Fitting a minibinder to RNA polymerase subunit sigma-24

A protein surface that mixes hydrophobic and charged side chains poses a double problem: a binder must shield the nonpolar groups from water without stranding the charges beside them. The site considered here, on RNA polymerase subunit sigma-24 from Cytophagales, was such a surface, with tyrosine, tryptophan, leucine and methionine lying among arginine, lysine and glutamate. The binder was a 63-residue protein built around two helices. All structures and binding outcomes described here were computed, and none was measured.

Target sequence: MQAAQNDLIIWKQMISGDEKSLGKLMHLYYTALLGYGYKFVKNDDFLKDCIQDLFIDIWNKRARLAIPDSIKAYLFVSLKRRIERNISREPYTEELADRLFPHVEFSPEWWLIREESVALKTRNMADLLNSLPKRQREVVYLKYYEEMSREEISMVLSITPQTVSNLLQLAYAYLRKHWKTSAIGLLLLLLS

Starting binder sequence: SEISEEDMKLLIFYFMQTLQHQFKFKRAYEQNGGKLTEESIQYLADMESYLSKRLEVADRNEQ

The predicted pose of the binder on its target:
């Protein structure tokens, strides 16, 4: 809550013409935007250009911009749209076309985890998350990785807040049903 | 019989916290000659302990 209020103050200063406030917004969101963009296309230079162009566009039209309900959701929507537009203009459009509707993939860094039982259980979570239908994975990603509210997720995915809640409930039910099978079955094998 | 919804949310939360730290772990790992830093080791140990406790509670609740 406090971080969202600080970001809103910086946004208001930026649209009032404070160039330093634009720089603060870029600093605050650059890493999150790059990470989110990477789910669509794995090309750092392309994404950096999209992010730079996004903020230039915001600055140039600042006098006409409304105050968004969520700055993070606004930036994520804006980046996604810019990626989609610029992919169609790239020389590698065919190679990137399948990524216009990316599958959210969870890459576990915990193969660096040294405790075998915890590593196995966290790999099971990654496998279960990757087995979710695409929309359910997206909602779980946005809620837990990006820590977005129901309303912010609704904006990013262009679905109703009730649909966000329904997708989350479906995801929880699926994960709860299948978590027992993968975790307990493996534990019993290891203990036998 | 099933892990509770609240415990599942906590497992998802801690799993995602690990992913959010992935760049920190990877960069520290590469810069430290392919070895984890002491800070990274402590974080992983704390996460392992927490996950183990939540999984033990989930297993008992199935009974």

In the starting model, the binder's first helix supplied most of the interface. Each round tested one substitution against the baseline, meaning the best design up to that point.

Round 1 tested E48I, and in its presence predicted binding appeared unaffected. Glu48, in the binder's second helix, had rested against the target's Ile113, whereas Ile48 met the target's Val118 in a shifted pose. Exchanging one nonpolar neighbor for another apparently offered no net advantage, and the starting design remained the baseline.

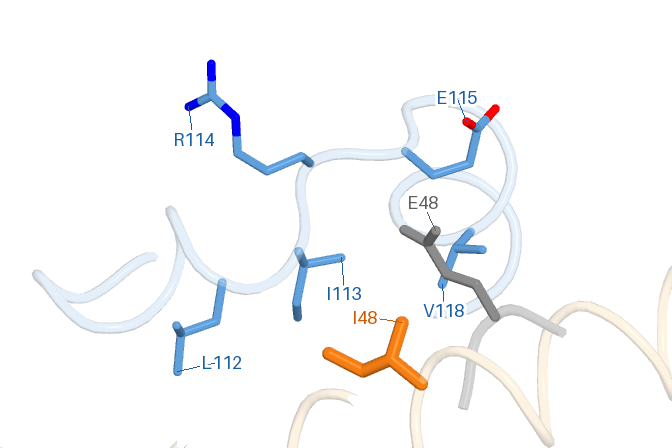
The E48I substitution, with the old side chain in gray, the new one in orange, and target residues including Ile113, Arg114 and Val118 in blue. Here and below, any dashes link polar atoms that lie close in one sampled model; the text counts only contacts that most of the models share.

In round 2, the L19P variant was predicted to be a weaker binder than the baseline. Leu19, in the first helix, had lain against the target's Phe106 and Tyr145, but with proline the binder could not be placed reliably. Proline lacks the amide hydrogen needed for helical hydrogen bonding, so it may have distorted the helix as well as giving up leucine's fit against the rings.

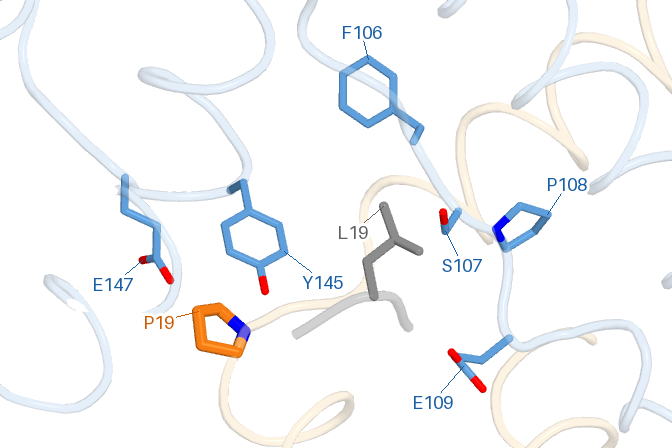
L19P laid onto the earlier design's pose, with target residues including Phe106 and Tyr145.

Round 3, F15M, counted as a loss for predicted binding. The binder's Phe15 had occupied a hydrophobic patch formed by the target's Phe106, Trp110, Met125, Ala126 and Leu129, and the variant yielded no dependable complex. Methionine is also nonpolar, but its narrow, flexible chain probably could not fill the space as a broad, rigid ring did.

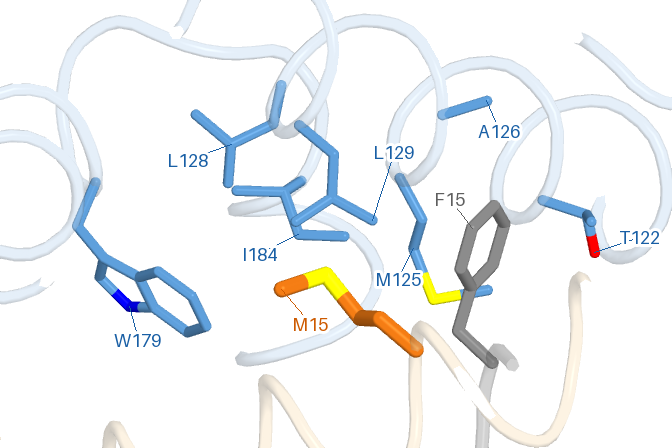
F15M among target residues including Met125, Ala126 and Leu129.

With K9I, in round 4, modelled binding appeared diminished. Lys9 of the first helix had leaned on the target's Tyr172, and after the substitution the binder's position was uncertain. Lysine can lay its long hydrocarbon stem along an aromatic ring, and the shorter isoleucine, branched close to the backbone, may have been the wrong shape to do so.

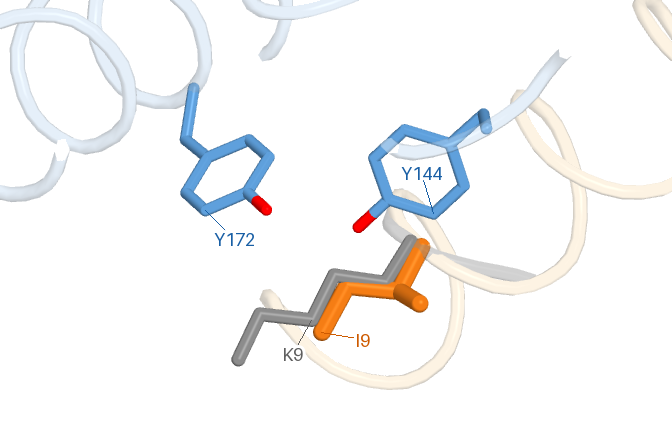
K9I laid onto the earlier design's pose, beside the target's Tyr144 and Tyr172.

As a variant of the baseline, E5D in round 5 was computed to bind more weakly. Glu5, near the start of the first helix, had contacted the target's Tyr172 and Arg176, while the aspartate variant had no well-defined docking. Since aspartate keeps the charge but is one methylene shorter, reach or helix-forming tendency seemed the likelier explanation.

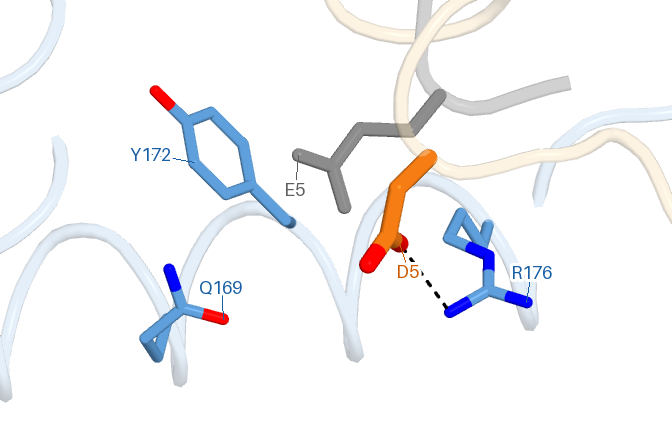
E5D with the target's Gln169, Tyr172 and Arg176.

Round 6 introduced L19D, a setback for predicted binding. The leucine's contacts with the target's Phe106 and Tyr145 gave way to an unresolved arrangement. Burying a carboxylate against aromatic rings carries a high desolvation cost, and together with the proline result this suggested a need for a sizable, helix-compatible hydrophobe. The starting design was still the baseline.

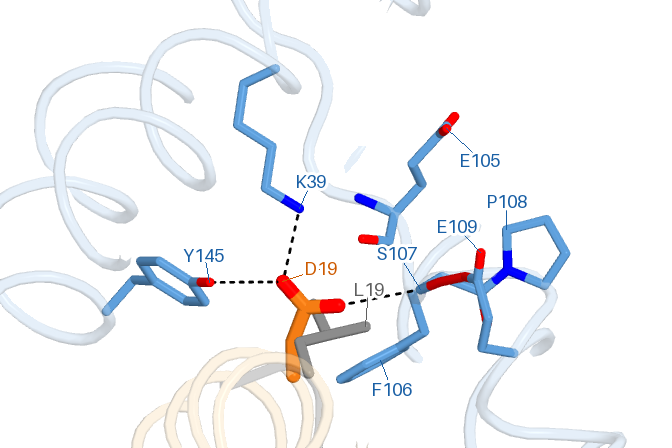
L19D with target residues including Glu105, Phe106, Glu109 and Tyr145.

In the presence of Q20R, in round 7, predicted binding appeared enhanced. Gln20 of the first helix had touched the target's Tyr145 and hydrogen-bonded to its backbone. In a shifted pose, Arg20 lacked that hydrogen bond but stayed against Tyr145 and formed a salt bridge with the target's Glu147. Arginine probably suited the position because its long stem could cover the ring while its positive tip reached the acid. The Q20R design became the baseline.

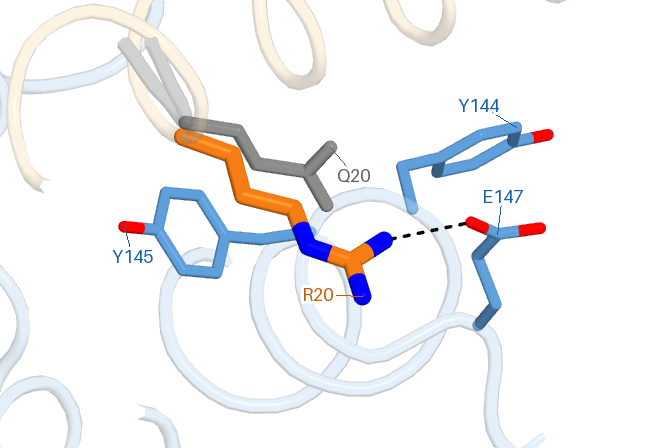
Q20R beside the target's Tyr144, Tyr145 and Glu147.

In round 8, the Q22S variant was expected to be a weaker binder than this new baseline. Gln22 of the first helix had made no persistent contact with the target, yet the serine variant could not be docked with confidence. The contacts did not explain the result, although serine's lower helix propensity was one possible cause.

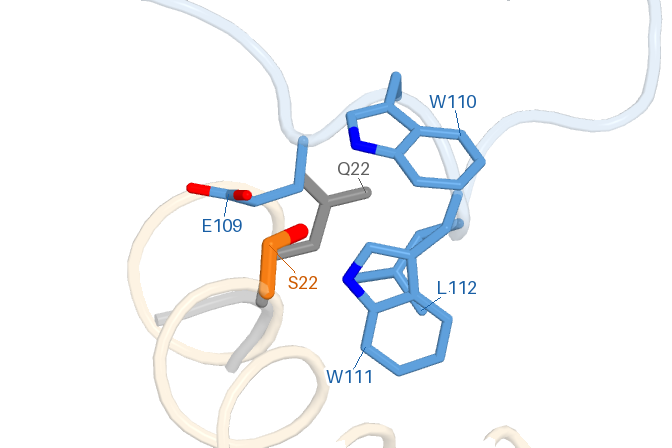
Q22S with the target's Glu109, Trp110, Trp111 and Leu112.

Round 9, R27W, was best described as neutral for predicted binding. In the baseline, Arg27 of the first helix touched the target's Leu34 and paired with its Asp44, but also lay near the positive charge of its Lys48. Trp27 instead met the target's Tyr30. The pose shifted, bringing the binder's Thr18 and Glu62 against the target's Trp110 and Ile184, respectively. These gains may only have offset the lost contacts, and the substitution was not kept.

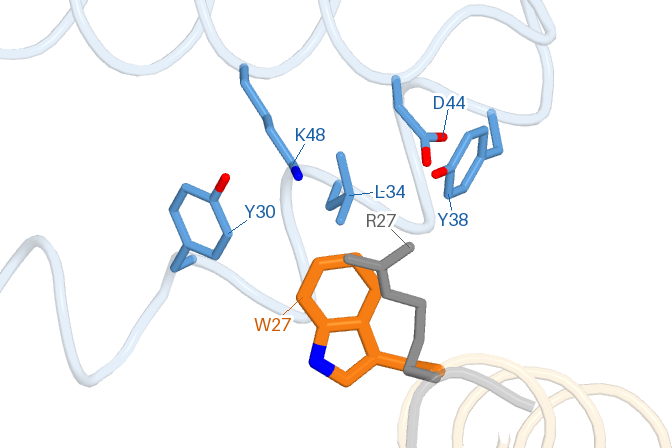
R27W with target residues including Tyr30, Leu34, Asp44 and Lys48.

With I12M, in round 10, computed binding appeared reduced. Ile12 of the first helix had nestled among the target's Tyr144, Tyr172 and Leu175. Met12 retained Tyr144 and Leu175 and reached the target's Leu129 and Val140, but it left Tyr172, and the binder's neighboring Leu11 lost its hold on the target's Met125 and Trp179. The longer side chain seemed to gain new partners at the expense of the surrounding fit.

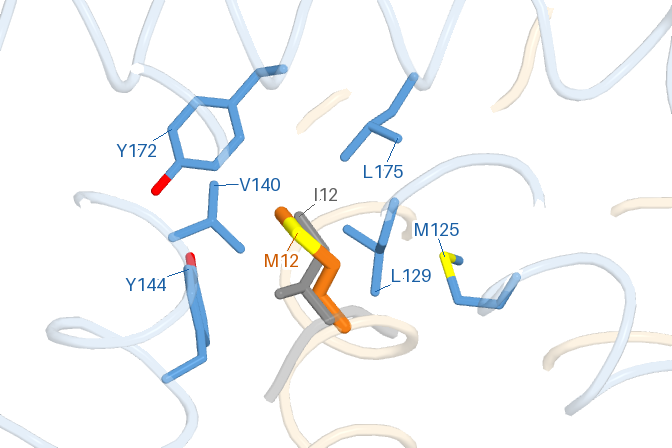
I12M among target residues including Leu129, Val140, Tyr144, Tyr172 and Leu175.

As a variant of the baseline, M16A in round 11 was a weaker binder in the prediction. The binder's Met16 had fitted against the target's Val140, Tyr144 and Tyr145, and no trustworthy placement emerged with alanine. A lone methyl group presumably left much of that hydrophobic space empty.

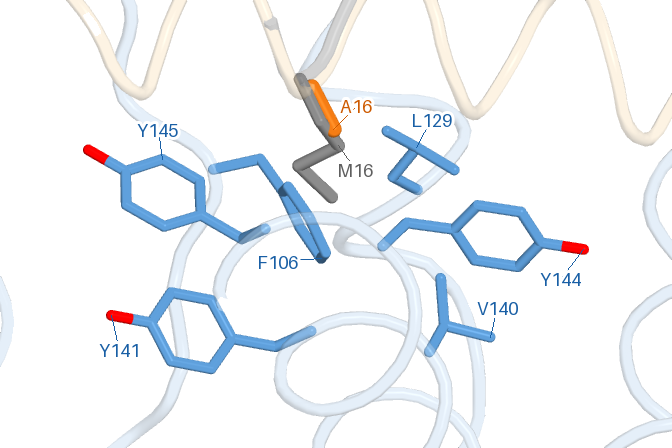
M16A with target residues including Val140, Tyr144 and Tyr145.

Round 12 tested I12W, a large loss for predicted binding. Where isoleucine had sat among the target's Tyr144, Tyr172 and Leu175, tryptophan left the binding mode undetermined. Its indole was probably too bulky, and the methionine and tryptophan results together pointed to a pocket suited to a compact hydrophobe. The baseline still carried Q20R alone.

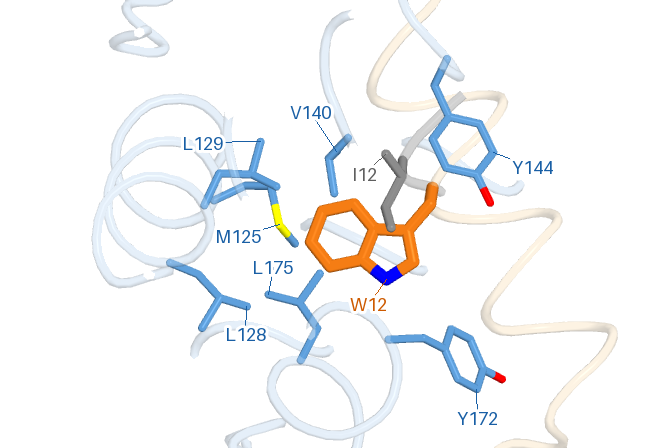
I12W with target residues including Met125, Tyr144, Tyr172 and Leu175.

In the presence of R27V, in round 13, modelled binding appeared stronger. The binder gave up Arg27's salt bridge to the target's Asp44 and its close approach to the target's Lys48, and in a shifted pose Val27 only grazed the target's Thr31 and Leu34. Relief of repulsion was unlikely to be the whole explanation, because tryptophan had also removed the charge without benefit. A small uncharged residue may have let the helix settle more comfortably. R27V joined Q20R in the baseline.

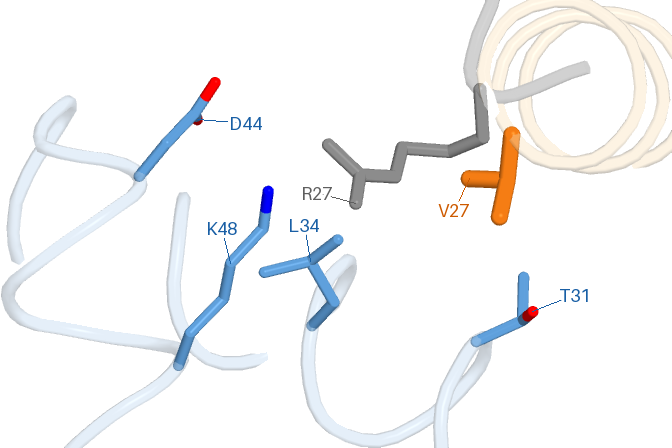
R27V with the target's Thr31, Leu34, Asp44 and Lys48.

In round 14, the L36M variant was predicted to bind about as well as the baseline. Leu36, in the loop between the binder's helices, had no lasting partner on the target, whereas Met36 reached the target's Trp111. A peripheral contact from a flexible side chain apparently added little, and leucine was retained.

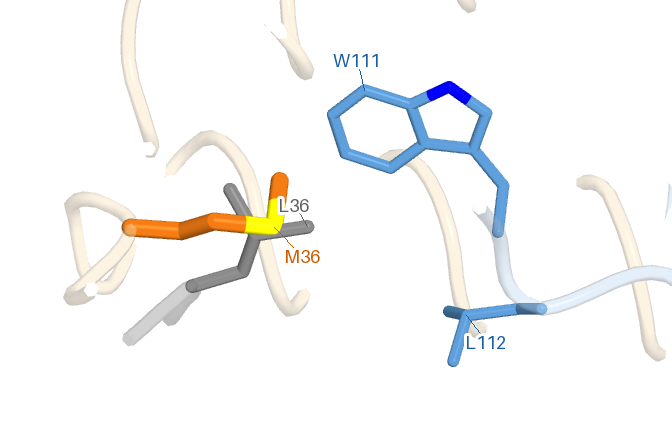
L36M with the target's Trp111 and Leu112.

Round 15, R54F, counted as a large gain for predicted binding. Arg54 of the second helix had not engaged the target consistently, but Phe54 lay against the target's Lys121, Thr122 and Met125. As the pose shifted, the binder's Arg20 gained a hydrogen bond to the backbone of the target's Tyr145, its Val27 met the target's Tyr30, and its Glu48 formed a salt bridge with the target's Arg114. The ring probably anchored the second helix on the nonpolar parts of its new neighbors, improving the seating of the whole binder. R54F was carried forward.

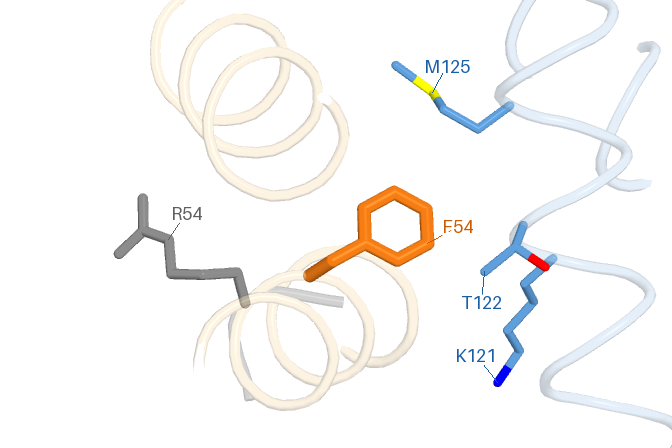
R54F with the target's Lys121, Thr122 and Met125, the earlier binder laid onto the variant's pose.

With K26V, in round 16, predicted binding appeared unchanged. Neither lysine nor valine at this position in the first helix kept up a contact with the target, so the interface probably had little to gain or lose. Lys26 stayed in the baseline.

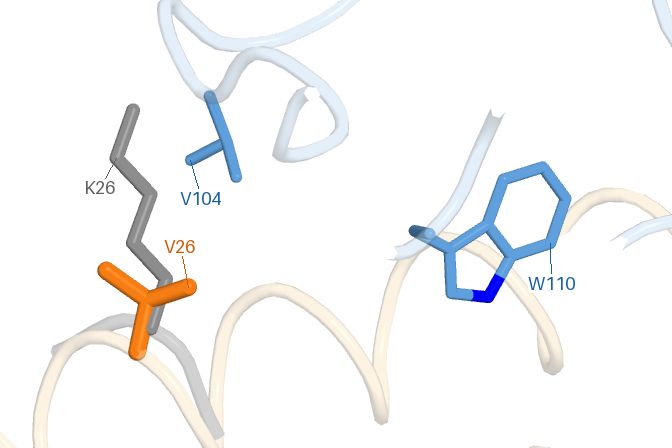
K26V with the target's Val104 and Trp110.

As a variant of the baseline, K9M in round 17 was computed to be about equally effective. Met9 rested on the target's Tyr172 as lysine had, while the binder's Glu2 gained a salt bridge to the target's Arg176 and its Gln22 touched the target's Val104, without evident benefit. The contrast with K9I suggested that a long, unbranched chain mattered more than charge, although the two were tested on different baselines. K9M was not adopted.

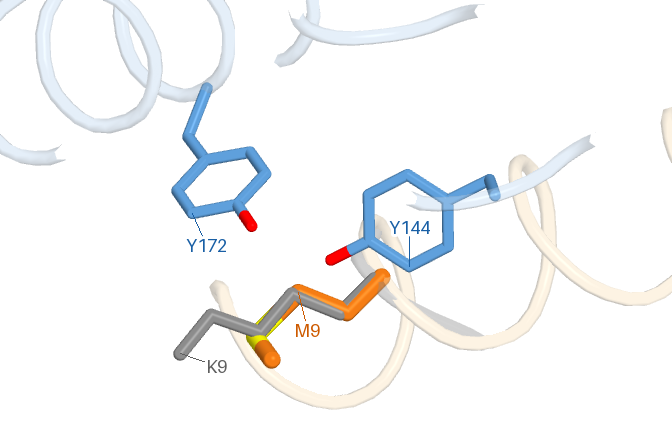
K9M beside the target's Tyr144 and Tyr172.

The best design overall combined Q20R, R27V and R54F. It was predicted to bind far better than the starting design, and its interface was modelled with confidence.

Final binder sequence: SEISEEDMKLLIFYFMQTLRHQFKFKVAYEQNGGKLTEESIQYLADMESYLSKFLEVADRNEQ

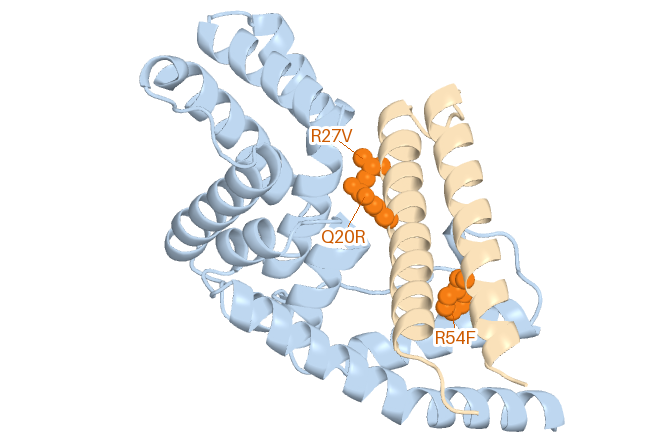
The whole final complex, with the target in pale blue, the binder in pale orange, and the substituted Arg20, Val27 and Phe54 side chains as orange spheres.

Taken together, the predictions favored a closely fitted hydrophobic face on the binder's first helix. This meant a compact isoleucine at position 12 among the target's Tyr144, Tyr172 and Leu175, an aromatic ring at 15 against its Phe106, Met125 and Leu129, a long nonpolar chain at 16 against its Tyr144 and Tyr145, and leucine at 19 against its Phe106. Beside the target's Tyr172, they favored side chains with reach: glutamate at binder position 5, and lysine or methionine at 9.

Around that core, the predictions favored arginine at binder position 20, facing the target's Glu146 and Glu147, and a small uncharged residue at 27. On the second helix they strongly favored phenylalanine at 54, covering the target's Lys121, Thr122 and Met125. They disfavored proline or aspartate at 19, longer or bulkier residues at 12, loss of the ring at 15, isoleucine at 9, and shortened side chains at 5, 16 and 22. Added hydrophobicity alone was not enough, and it appeared to help only where the shape of the side chain suited the surface opposite.